# Interface variants of a minibinder against tartronate semialdehyde reductase

The binder covered a largely hydrophobic surface of bacterial tartronate semialdehyde reductase, formed by neighbouring helices and the short loops that follow them. It was a 90-residue minibinder that met this surface with its first and fourth helices. All structures and binding outcomes here were predicted by computer, and none was measured.

Target sequence: MALNIAAMSEALTLATKAGVNPDLVYQAIRGGLAGSTVLDAKAPMVMDRNFKPGFRIDLHIKDLANALDTSHGVGAQLPLTAAVMEMMQALRADGLGTADHSALACYYEKLAKVEVTR

Starting binder sequence: HKKIDILDVLKRTVKKIEAYIEKQGNLSFLNNLNLGEFIQFAQGVAEETVKEMFEEKGPKDQSEEEVIAEAKRLTKVIVIAMVIMLKANN

Predicted starting complex, target first:
Amino acid sequence: MALNIAAMSEALTLATKAGVNPDLVYQAIRGGLAGSTVLDAKAPMVMDRNFKPGFRIDLHIKDLANALDTSHGVGAQLPLTAAVMEMMQALRADGLGTADHSALACYYEKLAKVEVTR
Amino acid sequence: HKKIDILDVLKRTVKKIEAYIEKQGNLSFLNNLNLGEFIQFAQGVAEETVKEMFEEKGPKDQSEEEVIAEAKRLTKVIVIAMVIMLKANN
């Protein structure tokens, strides 16, 4: 879930930065191999700036912490999970702990200095 | 009125690209991917798709060349997005 939202955020932010309407990209890919339940649930929320939870960033941080604690205990490395955890912690520090976890896109938007809208 | 809609072009183009990916299998495609070559291939598919749609609809008020250029530009971005999402799904 977390990695899929991160991938979606990157794709939509890339499209926006390139001057392409992210909704065009979403509509073009959603019905095929690149589509997913996550894409259909979360891409509209990001583009419409609707971060009313679904699933709060605070709760997702708890899930990622459990995964990382387990990985440390067994000696498995989860570098992508750790990266997403840090992104969500940064968003919580910005006051987005109660926002839907699709607000992960805001992390990428700050880096690229764009807003993903349709 | 027989105006060609760019979203319809892109949807047809994506379907053709996905058929190509499915023939290889998702993991085989990703393992062998040269993104620059794949973008050029996809842009060729986009051009072919526009030409087919111009032949089907026969629009009088649209430039085929301008629609091809727009389709190629959009297809490049869409293909990169597709690869990002395919990697996340697999």

In the starting design, binder helix 4 lay across target residues including Ala7, Met8, Leu14, Val20, Val25 and Ile29. Helix 1 ran past target Leu24 and Ala28 to the loop carrying Leu33. Each trial made one replacement in the best binder so far, called the reference, and was compared with it. The starting design was the first reference.

## Helices 1, 4 and 3

Scoring Leu10Phe in trial 1 suggested poorer predicted binding to the target. The leucine, on helix 1, had only grazed target Leu24 and Ala28, whereas the phenylalanine rested against Leu24. On helix 4, however, binder Ile78 lost target Val25, and binder Met82 lost target Ile29 and Ala34. The larger ring may have gained its contact at the expense of the other helix.

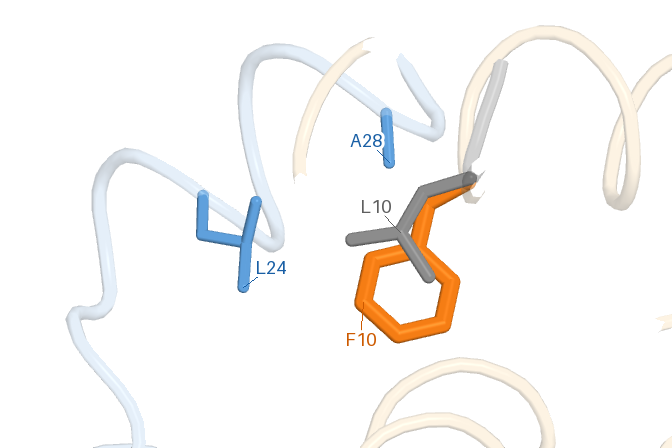
Leu10Phe beside target Leu24 and Ala28, with the old side chain in gray, the new one in orange and target residues in blue. In every panel, a dashed line is a polar contact in that particular model; the text goes by what most predictions agree on, which may be fewer bonds.

In trial 2, the computed affinity of the Met85Gln variant declined relative to the reference. The methionine, on helix 4, had packed against target Ala7, Met8 and Ala34. Glutamine hydrogen-bonded to the Met8 backbone but kept only the packing on Ala34. A polar amide was probably a poor substitute for a flexible hydrophobic side chain in this nonpolar patch.

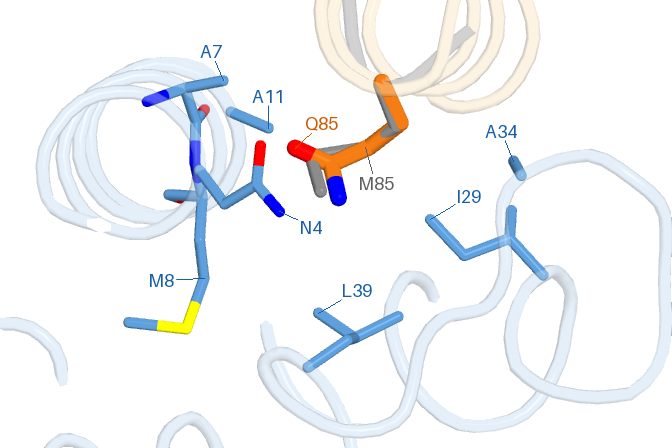
Met85Gln among target residues including Ala7, Met8 and Ala34.

Glu55Lys, in trial 3, was predicted to make the binder neither tighter nor looser. Neither side chain at this helix 3 position held a lasting contact with the target, which likely explained why even a charge reversal mattered so little. The starting design remained the reference.

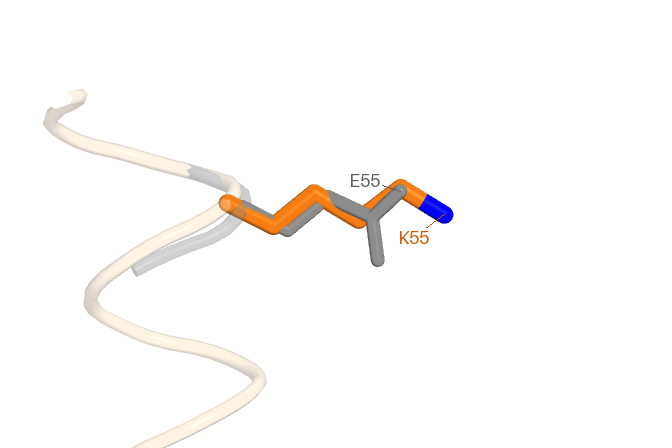
Glu55Lys, with no target residue near enough to be drawn.

## Helix 4 at position 84

Per the model, binding after Ile84Lys in trial 4 moved sharply upward. Isoleucine had lain against target Ala7 and Ala11. Lysine kept the Ala11 contact, packed along target Glu10 and formed a salt bridge with it, while binder Ala88 gained contact with target Asn4. Lysine appeared to suit the site because its hydrocarbon stem could cover nonpolar surface while its charged tip reached the carboxylate. This variant became the reference.

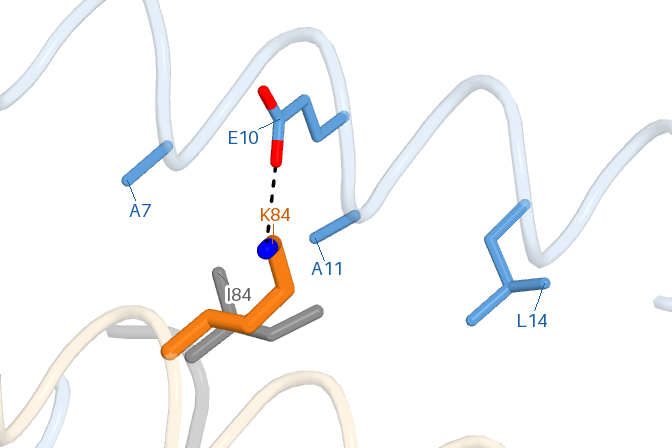
Ile84Lys beside target Ala7, Glu10, Ala11 and Leu14.

The predicted outcome of Lys84Leu, in trial 5, was a large loss of binding. Leucine packed against the same target residues, Glu10 and Ala11, but could not form the salt bridge. This pointed to the charge pair, more than the packing, as the source of lysine's advantage, and Lys84 was retained.

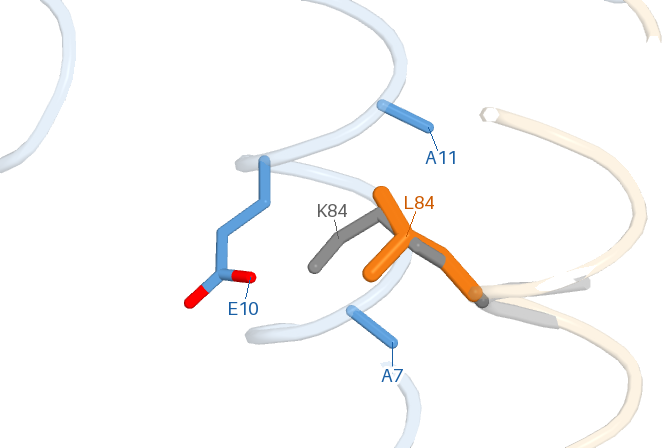
Lys84Leu beside target Ala7, Glu10 and Ala11.

## Around the target's Leu33 loop

Scoring Asn26Ile in trial 6 suggested essentially unchanged binding in the model. The asparagine, in a binder loop, had only brushed target Leu33, and isoleucine settled against it. Meanwhile, binder Asn89 lost its hydrogen bond to the Leu33 backbone. The changes may have cancelled, or both may have been minor, and the replacement was not kept.

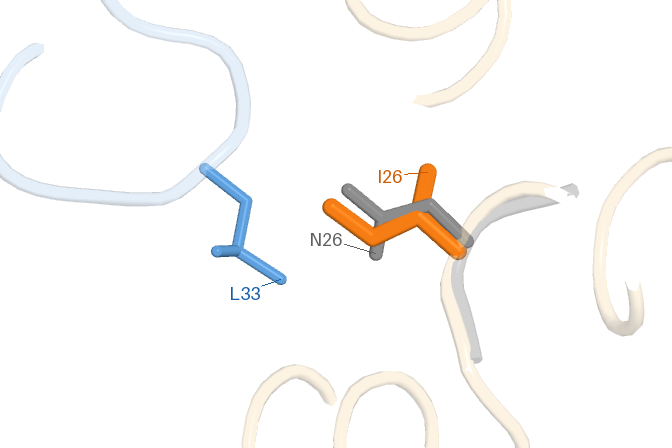
Asn26Ile next to target Leu33.

In silico, the affinity of the Glu18Lys variant in trial 7 fell far below that of the reference. The glutamate, on helix 1, had packed against target Gly32 and Leu33 and hydrogen-bonded to the Leu33 backbone. Lysine instead contacted target Ala28 and bonded to the backbone of target Arg30. Binder Asn26, Met85 and Leu86 gained packing, but binder Ile78 lost target Val25, and binder Asn89 lost its bond to target Asn4. Exchanging a hydrogen-bond acceptor for a donor probably removed an anchor on the loop and unsettled the wider interface.

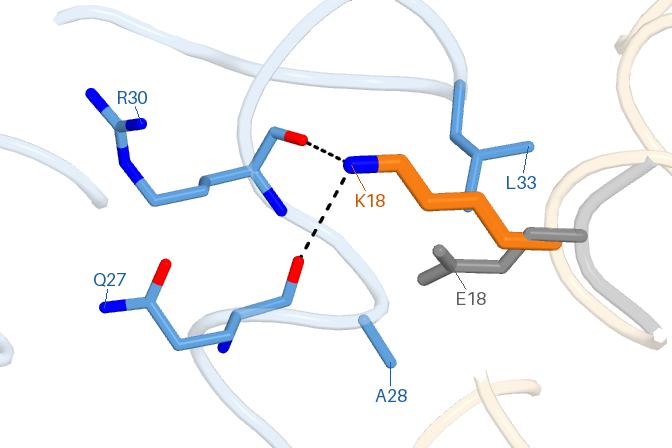
Glu18Lys near target Gln27, Ala28, Arg30 and Leu33, with the old binder laid onto the new pose.

In trial 8, Asn89Met was expected to leave the binder about as tight as the reference. The asparagine, at the end of helix 4, had hydrogen-bonded to target Asn4 and to the backbone of target Leu33, Ala34 and Gly35. Methionine traded these bonds for packing on Ala34, and binder Lys84 lost contact with target Ala11. The contacts did not explain why so much change cost so little. Asn89 stayed.

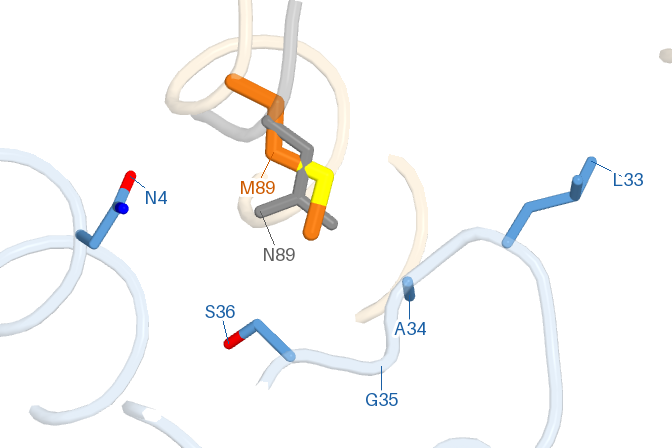
Asn89Met beside target Asn4 and the loop from Leu33 to Ser36.

## Facing the target's N-terminal helix

Modelled binding after Ala88Ser, in trial 9, moved neither up nor down. Alanine had packed against target Asn4, and serine preserved that contact while adding hydrogen bonds to the same residue. Such bonds may only have repaid the cost of taking polar groups out of water. The reference kept its alanine.

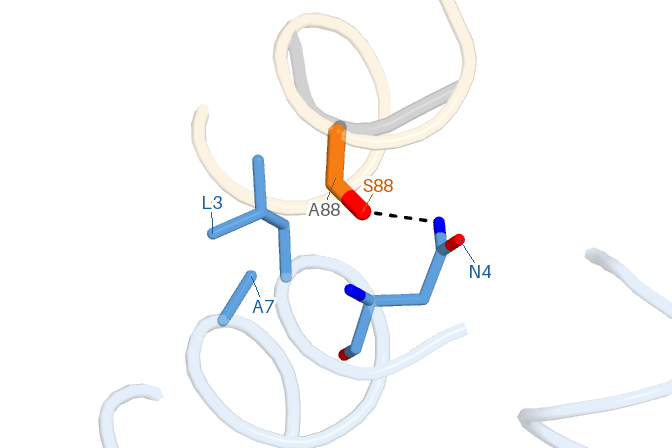
Ala88Ser beside target Leu3, Asn4 and Ala7.

The computed outcome of Lys84Asn, in trial 10, was a steep loss of binding. Asparagine packed against target Ala7 and bonded to its backbone, but offered target Glu10 a hydrogen bond in place of the salt bridge. Binder Ala81 gained packing, while binder Ile78, Met82 and Ala88 each lost some. A shorter, neutral partner for Glu10 apparently could not stand in for lysine.

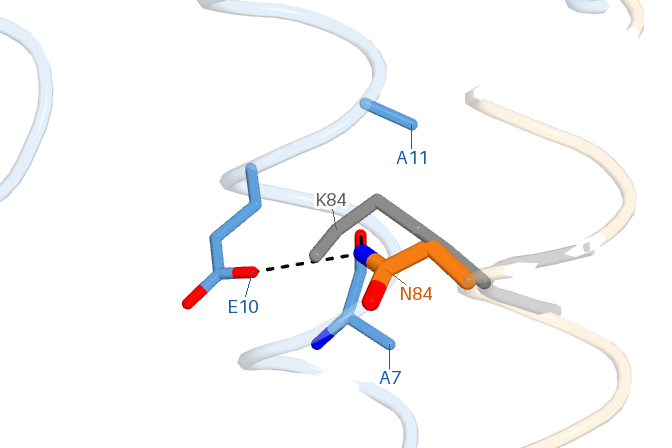
Lys84Asn facing target Ala7, Glu10 and Ala11.

## Helix 1 and the body of helix 4

Scoring Glu18Ile in trial 11 suggested much poorer predicted binding. Isoleucine still covered target Gly32 and Leu33, but the hydrogen bond to the Leu33 backbone was gone. Binder Ile21 also lost Leu33, although binder Leu86 gained target Ala34. Together with the lysine variant, this implied that position 18 needed a hydrogen-bond acceptor for the loop, and that packing alone was insufficient.

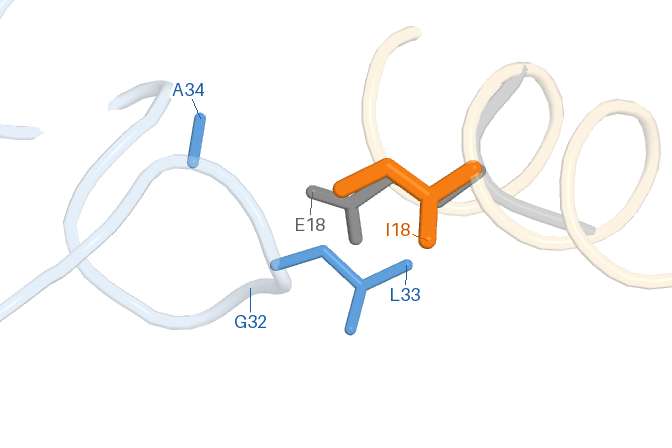
Glu18Ile against target Gly32, Leu33 and Ala34.

In trial 12, the in silico affinity of the Ala81Gly variant declined relative to the reference. The alanine, on helix 4, had made light contact with target Ala11, Val25 and Ile29. Glycine no longer reached Val25, and binder Lys84 lost its packing on Ala11. Removing the methyl group may have left a small void, and glycine also tends to destabilize helices.

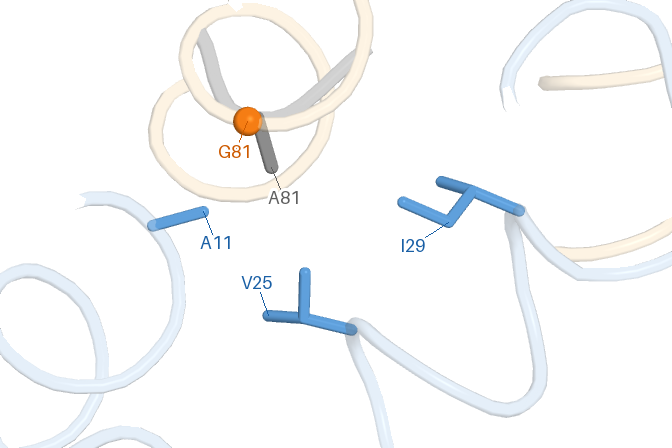
Ala81Gly among target Ala11, Val25 and Ile29.

Ile78Lys, in trial 13, was predicted to make the binder far looser. The isoleucine, on helix 4, had sat against target Val25 and Ala28. The lysine variant could not be placed reliably on the target, so its contacts were unknown. Burying a charge on this hydrophobic surface was a plausible cause. The reference still carried Ile84Lys alone.

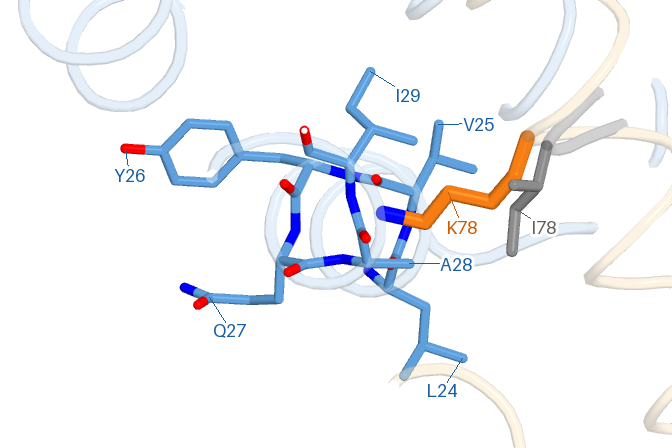
Ile78Lys beside target Leu24 through Ile29, with the variant laid onto the earlier design's pose.

Per the model, binding after Leu74Ile in trial 14 moved upward. Leucine had packed against target Val20 and Leu24, and isoleucine kept only Val20. Binder Arg73 gained a hydrogen bond to the backbone of target Ala18, while binder Ile78 and Lys84 lost packing on target Ala28 and Ala11, respectively. Helix 4 may have seated a little differently, but the contacts did not clearly account for the gain. Ile74 joined Lys84 in the new reference.

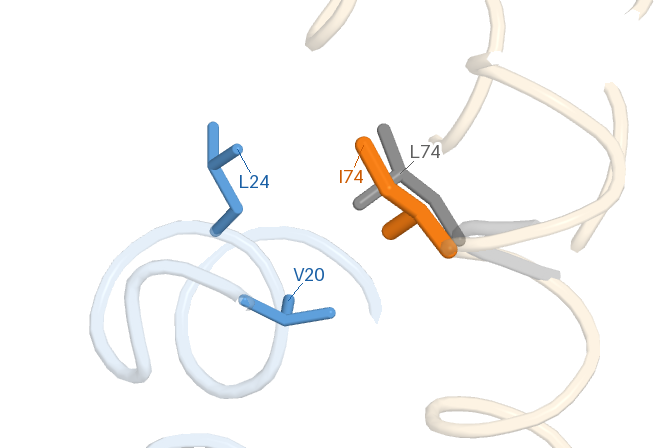
Leu74Ile beside target Val20 and Leu24.

The predicted outcome of Glu18Asp, in trial 15, was a gain in binding. Aspartate gave up target Gly32 but preserved both the packing on target Leu33 and the hydrogen bond to its backbone. Binder Leu86 now packed against target Ala34, and binder Asn89 bonded to the Ala34 backbone. The shorter acid may have held the loop while letting the end of helix 4 approach it more closely. Asp18 was carried into the reference.

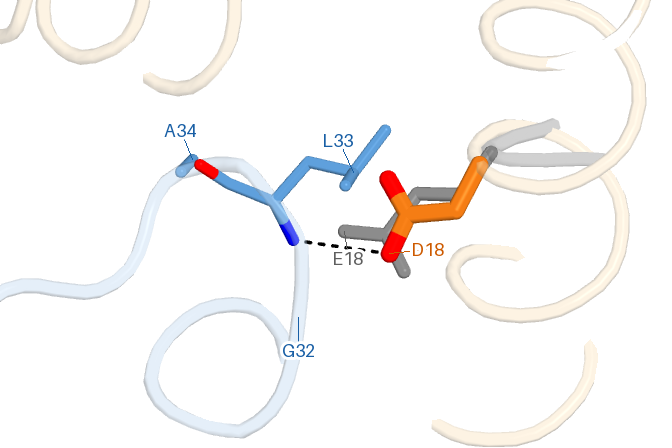
Glu18Asp against target Gly32, Leu33 and Ala34.

## Helix 4 from position 80 to 84

Scoring Lys84Ile in trial 16 suggested poorer binding in the model. Restoring the starting residue exchanged the packing and salt bridge with target Glu10 for packing on target Ala7, and binder Asn89 lost its bond to the backbone of target Ala34. The charge pair thus seemed to remain useful alongside binder Ile74 and Asp18.

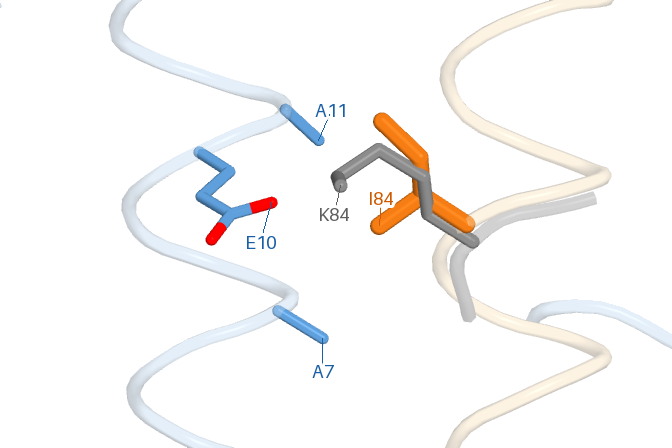
Lys84Ile beside target Ala7, Glu10 and Ala11.

In trial 17, the computed affinity of the Ile80Met variant was on par with the reference. Both side chains rested against target Leu14, suggesting that this contact tolerated different hydrophobic shapes. Ile80 was retained.

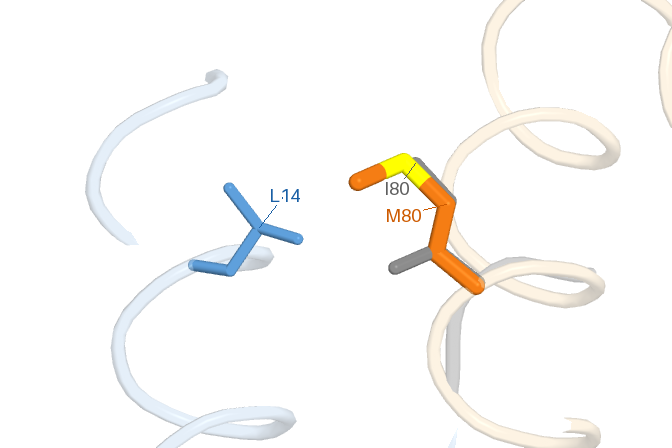
Ile80Met next to target Leu14.

Ala81Tyr, in trial 18, was expected to give a much looser binder. Where alanine had only skimmed target Ala11, Val25 and Ile29, tyrosine pressed against them and reached target Leu39. Binder Leu86 and Asn89, however, lost their respective packing and hydrogen bond with target Ala34. The ring was probably too large for the space and disturbed the end of helix 4, so Ala81 stayed.

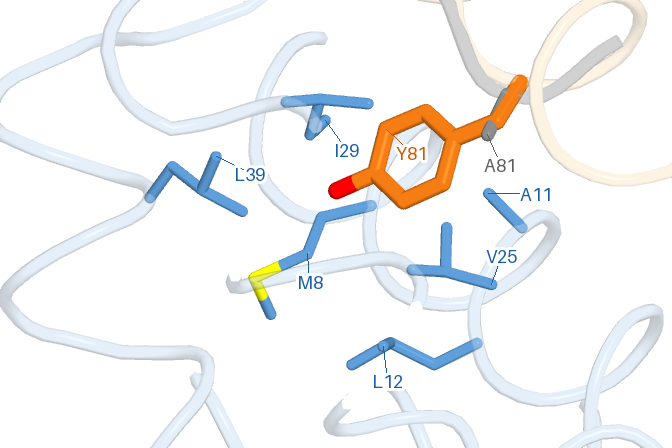
Ala81Tyr among target residues including Ala11, Val25, Ile29 and Leu39.

## The whole interface

The best design was the reference established in trial 15, carrying Glu18Asp, Leu74Ile and Ile84Lys. Its predicted binding was far better than that of the starting design, and its interface was modelled with confidence.

Final binder sequence: HKKIDILDVLKRTVKKIDAYIEKQGNLSFLNNLNLGEFIQFAQGVAEETVKEMFEEKGPKDQSEEEVIAEAKRITKVIVIAMVKMLKANN

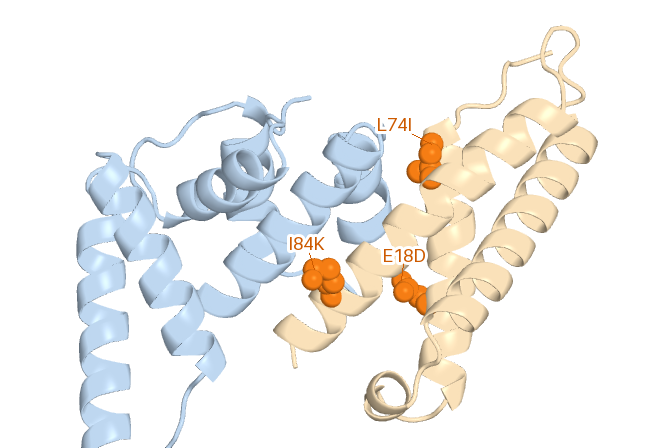
The final complex, with the target in pale blue, the binder in pale orange and the side chains that differ from the start as orange spheres.

Against this target, the predictions favored a hydrophobic binder face flanked by specific polar anchors. Lysine at position 84 paired with target Glu10, and an acid at position 18, preferably aspartate, bonded to the backbone of target Leu33. The hydrophobic face fared best with isoleucine at 74 and 78, methionine at 85 and leucine at 10. Position 81 preferred a small side chain, with alanine ahead of both glycine and tyrosine. Binder positions 26, 55, 80, 88 and 89 each tolerated the one replacement tried, without benefit.

The predictions disfavored a charge at 78, a polar amide at 85, aromatic bulk at 10 or 81, neutral residues at 84 and loss of the acid at 18. Added local contacts were a poor guide on their own, particularly when they came at the cost of contacts elsewhere along helix 4.